A leucine on a loop of the target, an anti-sigma factor antagonist from Xylanibacillus composti, stood out among polar and acidic neighbors at one end of the binding site. From there the site ran across a largely hydrophobic helical surface edged with basic residues.

The target sequence: MKQVKFQVRTEETEQKITIVAEGELDLSTAPKLTEVIGQSVGRTDKLLEMDLGALQYIDSTGLGVMISMLKERDRLNAGVAISNIPPKIKRLFDITGVSRFLGGSRQ

The starting design, a 68-residue helical minibinder: QREIVDELFRESRRFVRRQLGGNPEAGEVFERFIDRAERRFDSGEISSASAFFFFLSLLRFLLDFLRQ

Predicted structure:
Amino acid sequence: MKQVKFQVRTEETEQKITIVAEGELDLSTAPKLTEVIGQSVGRTDKLLEMDLGALQYIDSTGLGVMISMLKERDRLNAGVAISNIPPKIKRLFDITGVSRFLGGSRQ
Amino acid sequence: QREIVDELFRESRRFVRRQLGGNPEAGEVFERFIDRAERRFDSGEISSASAFFFFLSLLRFLLDFLRQ
Repeated sequence: MKQVKFQVRTEETEQKITIVAEGELDLSTAPKLTEVIGQSVGRTDKLLEMDLGALQYIDSTGLGVMISMLKERDRLNAGVAISNIPPKIKRLFDITGVSRFLGGSRQ
Repeated sequence: QREIVDELFRESRRFVRRQLGGNPEAGEVFERFIDRAERRFDSGEISSASAFFFFLSLLRFLLDFLRQ
């Protein structure tokens, strides 16, 4: 099975902007995600969604980029969501405490 | 230089072990992050500058984790 090259892209509808991250998100690839987030994070008229369905790996660098996006959207009082979290990534989020930033525990 | 980066990998592991010794599951996860970055640095896939960025990101994330 071939390794998937890291890719990030955006999809936009009337209601939301979706950032789709695919492959391995780590120190070498996090800058690509940071750039794409920077193009979208200020769009407060829409929900910003990050789709992790094709994500194969994430490390502390990638987690930091994702959390920075979540914190910036919270600062802007703008909607944000993380979707399609693969089971092994969800377990990583639970172990590292990242799950507390995902909105499920915020009221 | 390579020697400085090698020392930073060792120090990061020591920090993780000291700070997360009471949470072995989290400790193992963070050590695996370090191990992967070291392998890629040793293989030449990442530069010293990228390794330094990894250490800053790791440290920032760990400090946020420990404050919660």

Every structure and outcome here was computed, and no binding was measured.

The first variant, I46V, was strongly favored by the calculation. Ile46, in the binder's loop between helices 2 and 3, had rested against target Leu27. Valine, one carbon smaller, reached both Leu27 and Ser28, and binder Ala37 and Arg40 also closed around Leu27. The shorter side chain probably allowed a snugger fit, outweighing some lost packing by helix 3. This variant became the running best.

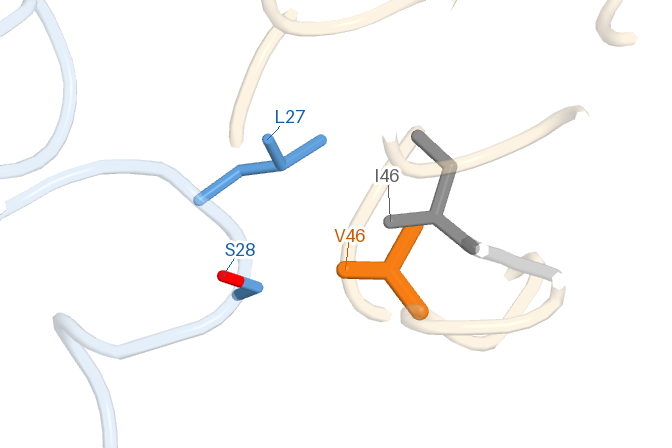
I46V beside target Leu27 and Ser28, with the old side chain in gray, the new one in orange and target residues in blue. In every panel, a dashed line is a polar contact in that particular model; the discussion ignores those that don't recur across predictions.

F54K was predicted to destabilize the complex severely. Phe54, on binder helix 3, had also leaned on target Leu27, and with lysine there the binder could not be placed reliably. A charged, flexible chain was presumably a poor cover for the leucine.

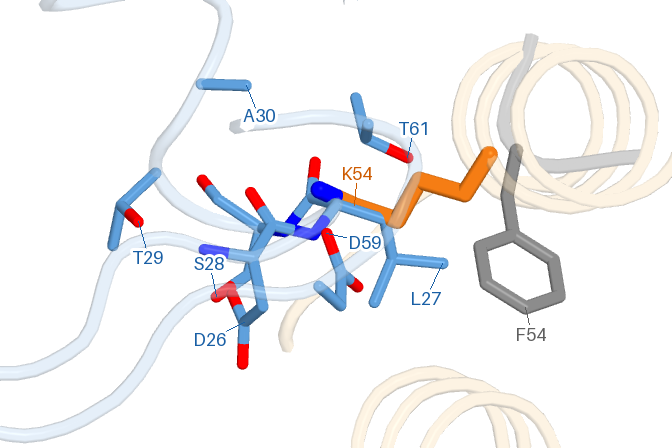
F54K laid onto the earlier pose, near target Asp26, Leu27, Asp59 and Thr61.

The calculation also strongly disfavored R36M. Arg36, on binder helix 2, had formed salt bridges with target Glu24 and Asp26 while lying against Tyr57. No dependable binding mode emerged for methionine, which suggested that a long side chain without the charge was not enough.

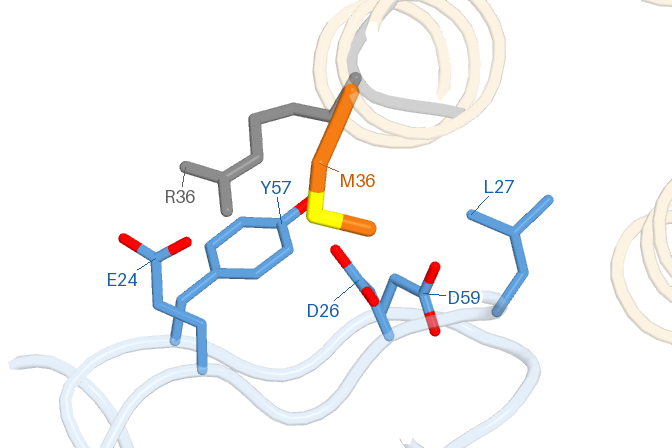
R36M on the earlier pose, with target Glu24, Asp26 and Tyr57.

Together, E25K, E45K and S50E were heavily disfavored. Binder Glu25 had paired with target Arg91 and touched Ile95, so a lysine there may have been repelled. Binder Glu45 had no steady partner, and Ser50 only grazed target Leu27. The variant's placement was uncertain, and no one swap could be blamed.

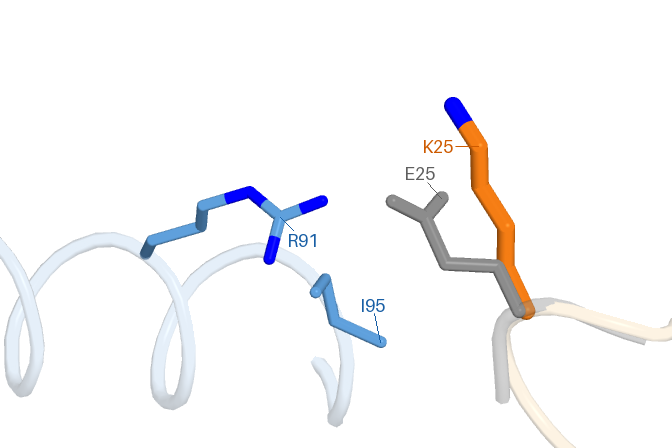
E25K overlaid on the earlier pose, beside target Arg91 and Ile95.

D64A, F65H and Q68T, combined at the binder's C-terminal end, were predicted to destabilize the complex. Ala64 lost a faint contact with target Arg100, and Thr68 gave up the glutamine's hydrogen bond to it. Where Phe65 had brushed target Ile95 and Thr96, His65 made a backbone hydrogen bond to Arg100 and touched Phe101. The binder shifted, taking its Ala37 and Phe54 off target Leu27, which may have cost more than the new contacts returned.

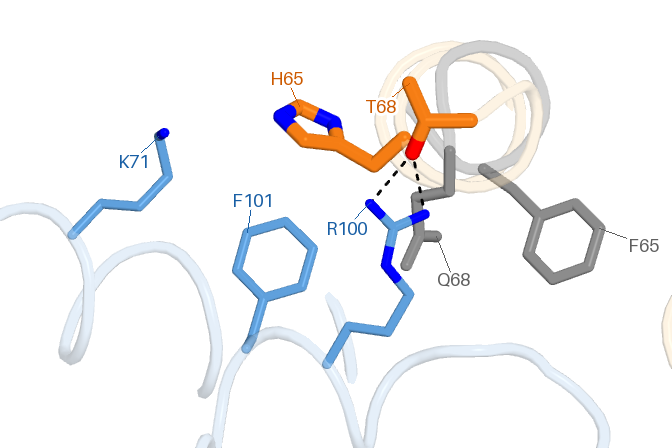
F65H and Q68T near target Lys71, Arg100 and Phe101, with the old binder laid onto the new pose.

With V46H, the predicted destabilization was large. Histidine still touched target Leu27 and Ser28, but the binder moved and its Ala37 and Arg40 left Leu27. The larger ring seemed to undo the close fit that valine had allowed.

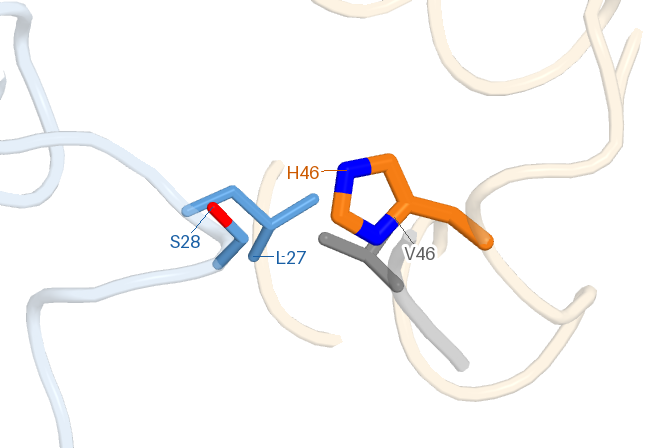
V46H next to target Leu27 and Ser28.

A variant carrying R32V, V46Q and F54Q was strongly disfavored by the calculation. Binder Arg32 had only skimmed target Tyr57, whereas Val46 and Phe54 had both covered target Leu27. Making those two polar was a plausible reason why no clear pose was found, although the swaps were not separated.

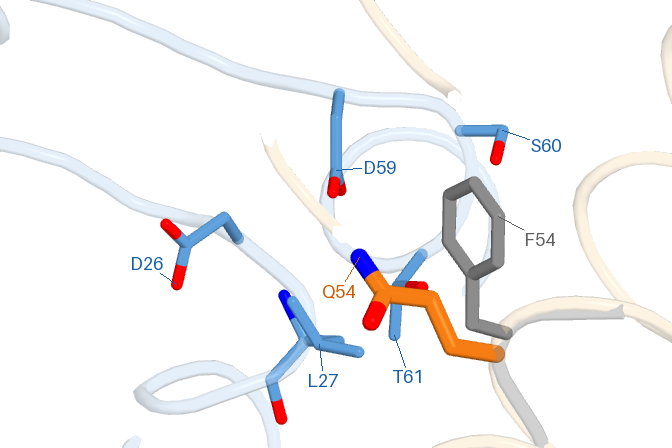
F54Q on the earlier pose, among target Leu27, Asp59, Ser60 and Thr61.

E45I was predicted to destabilize the complex greatly. Glu45, in the binder's loop, had held no steady contact with the target, yet its replacement left the binder without a trustworthy placement. The contacts did not explain this result.

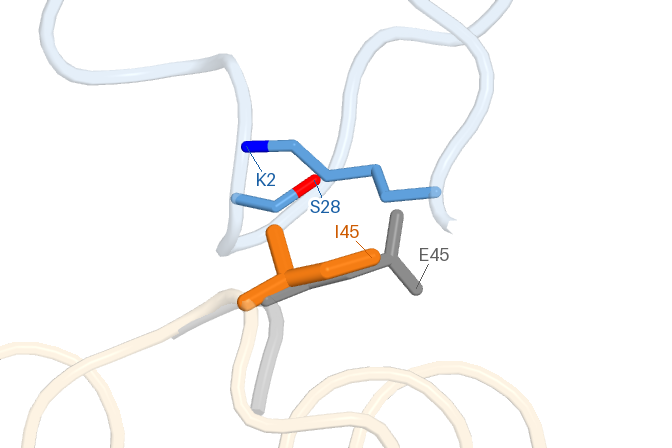
E45I laid onto the earlier pose, with target Lys2 and Ser28.

R36Y was heavily disfavored. Tyrosine might in principle have stacked against target Tyr57, but it could not replace the arginine's salt bridges to Glu24 and Asp26. As with methionine, the pose became uncertain, again pointing to a need for positive charge.

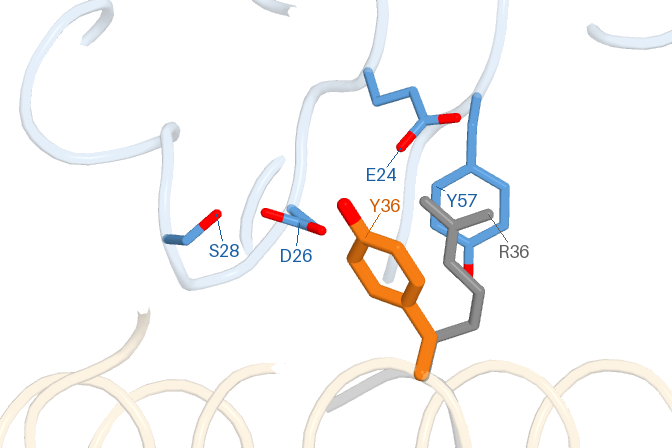
R36Y on the earlier pose, near target Glu24, Asp26, Ser28 and Tyr57.

The calculation disfavored Q68F. The binder's terminal glutamine had hydrogen-bonded to target Arg100, which phenylalanine merely brushed. Loss of that bond, also seen with threonine, was the likely cost, despite a regained contact between binder Ser57 and target Thr61.

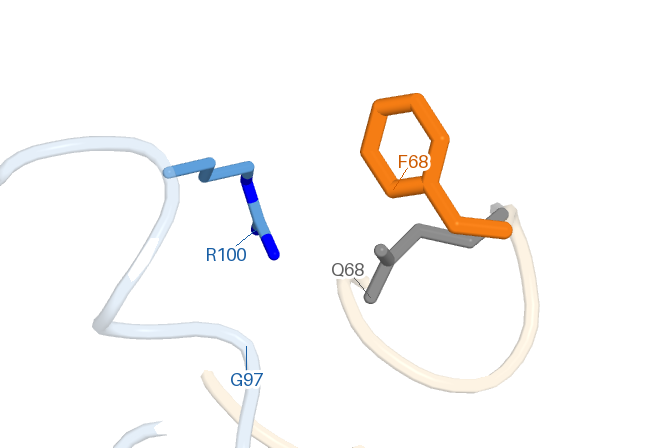
Q68F beside target Gly97 and Arg100.

S57L was predicted to stabilize the complex. Ser57, on binder helix 3, had touched target Ser60, while the leucine had no steady partner in this model. The binder shifted so that its Phe30 met target Ser60 and its Phe54 moved from target Leu27 to Ala30 and Pro31. Any benefit therefore seemed indirect, perhaps reflecting leucine's greater preference for helices. S57L joined I46V in the running best.

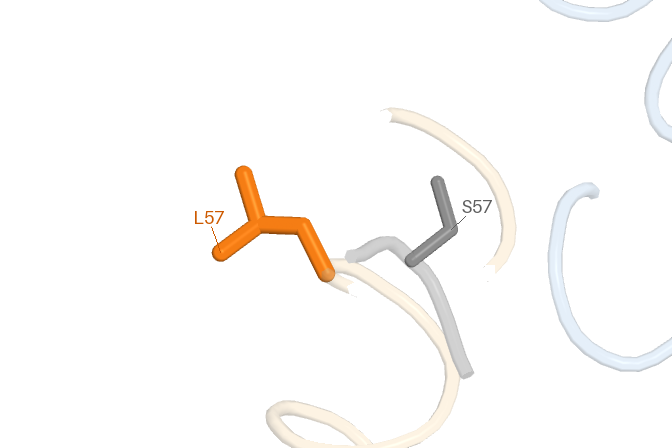
S57L with the old binder laid onto the new pose and no target residue close enough to draw.

The combination of E3P, F33M and A51V was strongly favored by the calculation. On binder helix 2, Met33 kept the phenylalanine's contacts with target Asp59, Ser60 and Leu92 but dropped Leu63. Val51, on helix 3, gained a light touch on target Leu27, and position 3, on helix 1, stayed out of contact. The pose shifted again, bringing binder Arg32 onto target Tyr57 and binder Arg40 onto target Ser28. A flexible methionine may have let helix 2 settle, but no swap was tested alone. All three were carried into the running best.

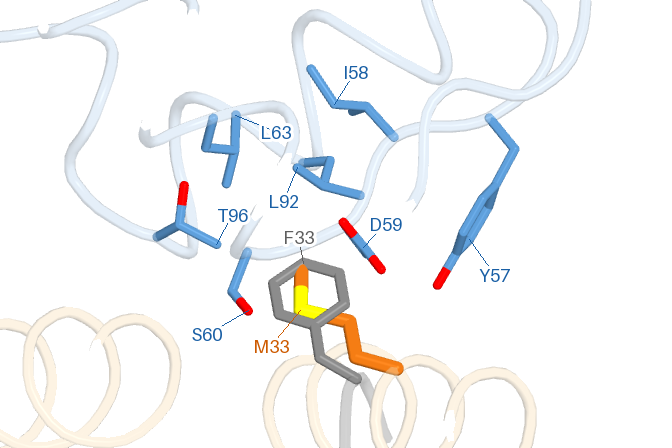
F33M among target Asp59, Ser60, Leu63 and Leu92.

For V46Y, the calculation predicted a large loss of stability. Tyrosine kept contact with target Leu27 and added a hydrogen bond to Asp26, but it lost Ser28, and binder Ala37 and Arg40 came away from Leu27. As with histidine, a ring here appeared to crowd out the surrounding packing.

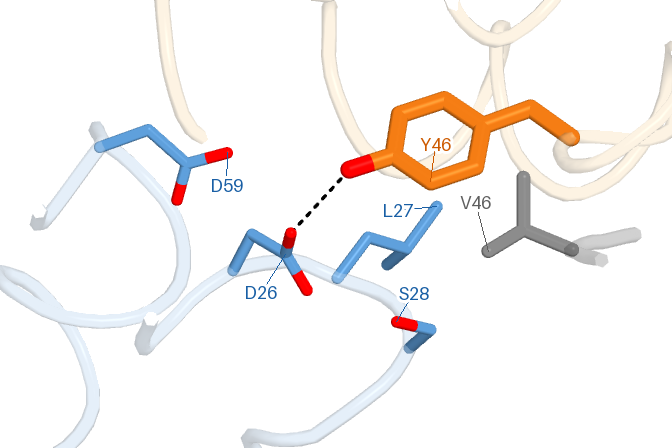
V46Y with target Asp26, Leu27, Ser28 and Asp59.

R32D left the predicted stability about the same. Binder Arg32 had lain against target Tyr57 but close to the like charge of Lys88. Aspartate removed that repulsion along with most of the packing, and the two effects may have cancelled. The running best kept arginine.

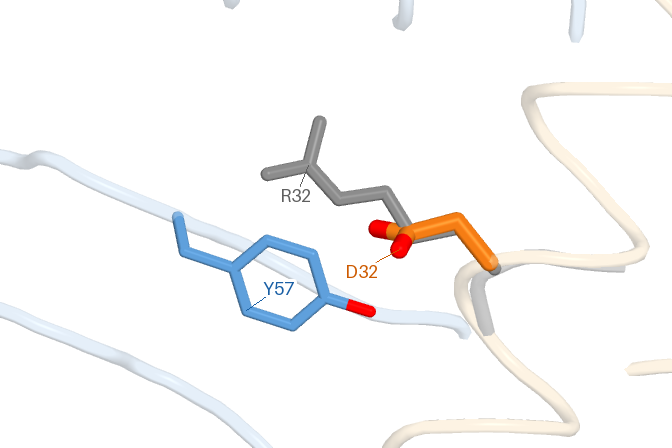
R32D beside target Tyr57.

Made together, F9L, R32D and F65I were disfavored. Binder position 9 had no steady target contact either way, and Asp32 again only grazed target Tyr57. Ile65 met target Thr96 where Phe65 had met Ile95, and binder Leu58 lost target Ser60. Since R32D alone had been neutral, suspicion fell on one or both phenylalanine swaps.

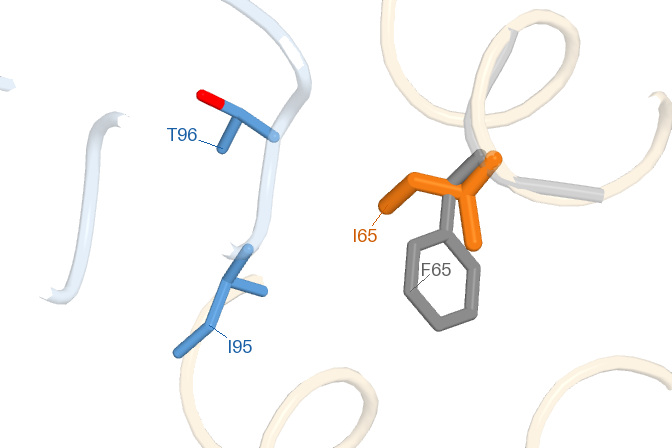
F65I near target Ile95 and Thr96.

R36Y with L57F and F65W was predicted to destabilize the complex severely. The variant, which had no reliable pose, removed the salt bridge from binder Arg36 to target Glu24. It also enlarged binder Leu57, by then nestled against target Ser60, Thr61 and Gly64, and binder Phe65, which rested on target Ile95. R36Y had been damaging alone and may have sufficed, so little could be learned about the other two swaps.

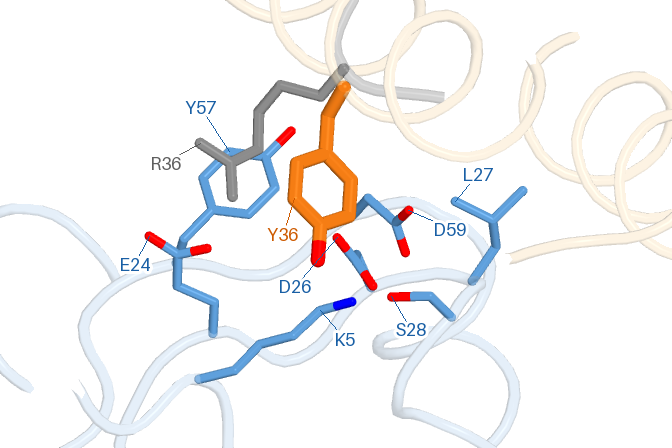
R36Y overlaid on the earlier pose, with target Lys5, Glu24, Asp26 and Tyr57.

S43H was neither favored nor disfavored. This position on binder helix 2 made no steady target contact with either side chain, and serine was retained.

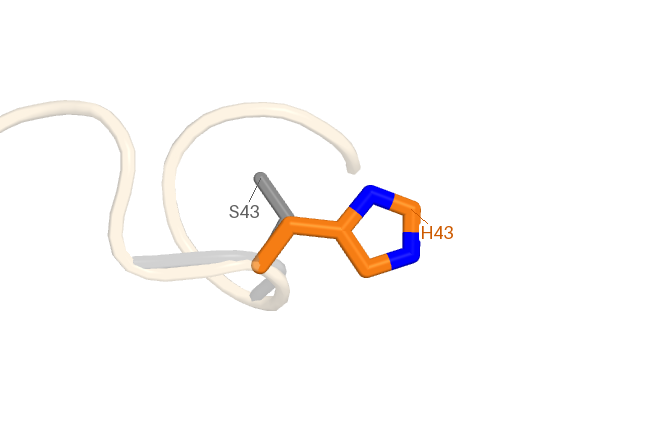
S43H, with no target residue near enough to be shown.

A26H was disfavored by the calculation. On binder helix 2, histidine pressed against target Ile95, which alanine had scarcely reached, but binder Phe65 lost its own contact with that residue. The exchange seemed a poor one, giving a hydrophobic side chain a more polar partner.

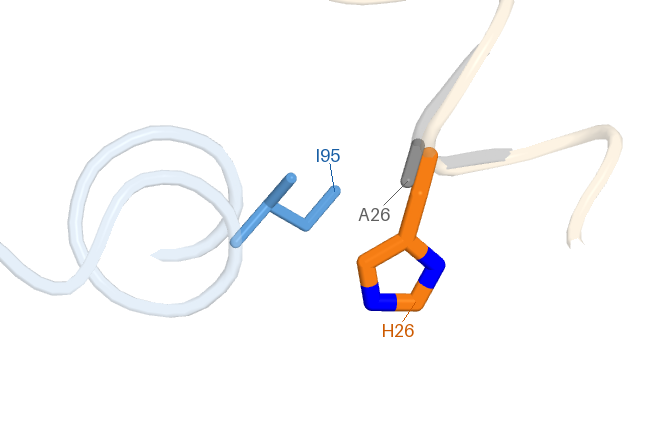
A26H next to target Ile95.

The best design overall carried E3P, F33M, I46V, A51V and S57L. The calculation strongly favored it over the start and predicted its interface with confidence.

Its sequence: QRPIVDELFRESRRFVRRQLGGNPEAGEVFERMIDRAERRFDSGEVSSASVFFFFLLLLRFLLDFLRQ

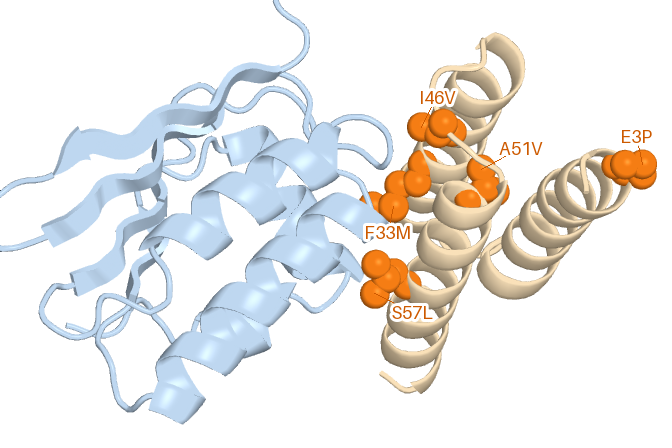
The whole final complex, with the target in pale blue, the binder in pale orange and side chains that differ from the start as orange spheres.

Taken together, the predictions favored a binder that wrapped closely around target Leu27, using a small hydrophobic residue such as valine at position 46, supported by Ala37, Arg40 and a nonpolar Phe54. Next to this cluster they favored arginine at binder position 36, which paired with target Glu24, while binder Arg40 bridged to both Glu24 and Asp26. Binder Glu45 was also worth keeping, and its salt bridge to target Lys5 in the final model offered a possible reason.

Across the target's helices, the favored surface was mostly hydrophobic. Binder Met33 and Leu57 flanked target Ser60, binder Phe61 covered target Leu63, Ile67, Thr96 and Val98, and binder Val29, Phe30 and Phe65 lay along the patch formed by target Leu92, Ile95 and Thr96. Of these, positions 29, 30 and 61 were never varied. At the basic rim, binder Glu25 and Asp64 paired with target Arg91 and Arg100, though neither was tested alone. The predictions argued against giving the binder a ring at position 46, a neutral residue at 36, a charged or polar one at 54, histidine at 26 or phenylalanine at 68.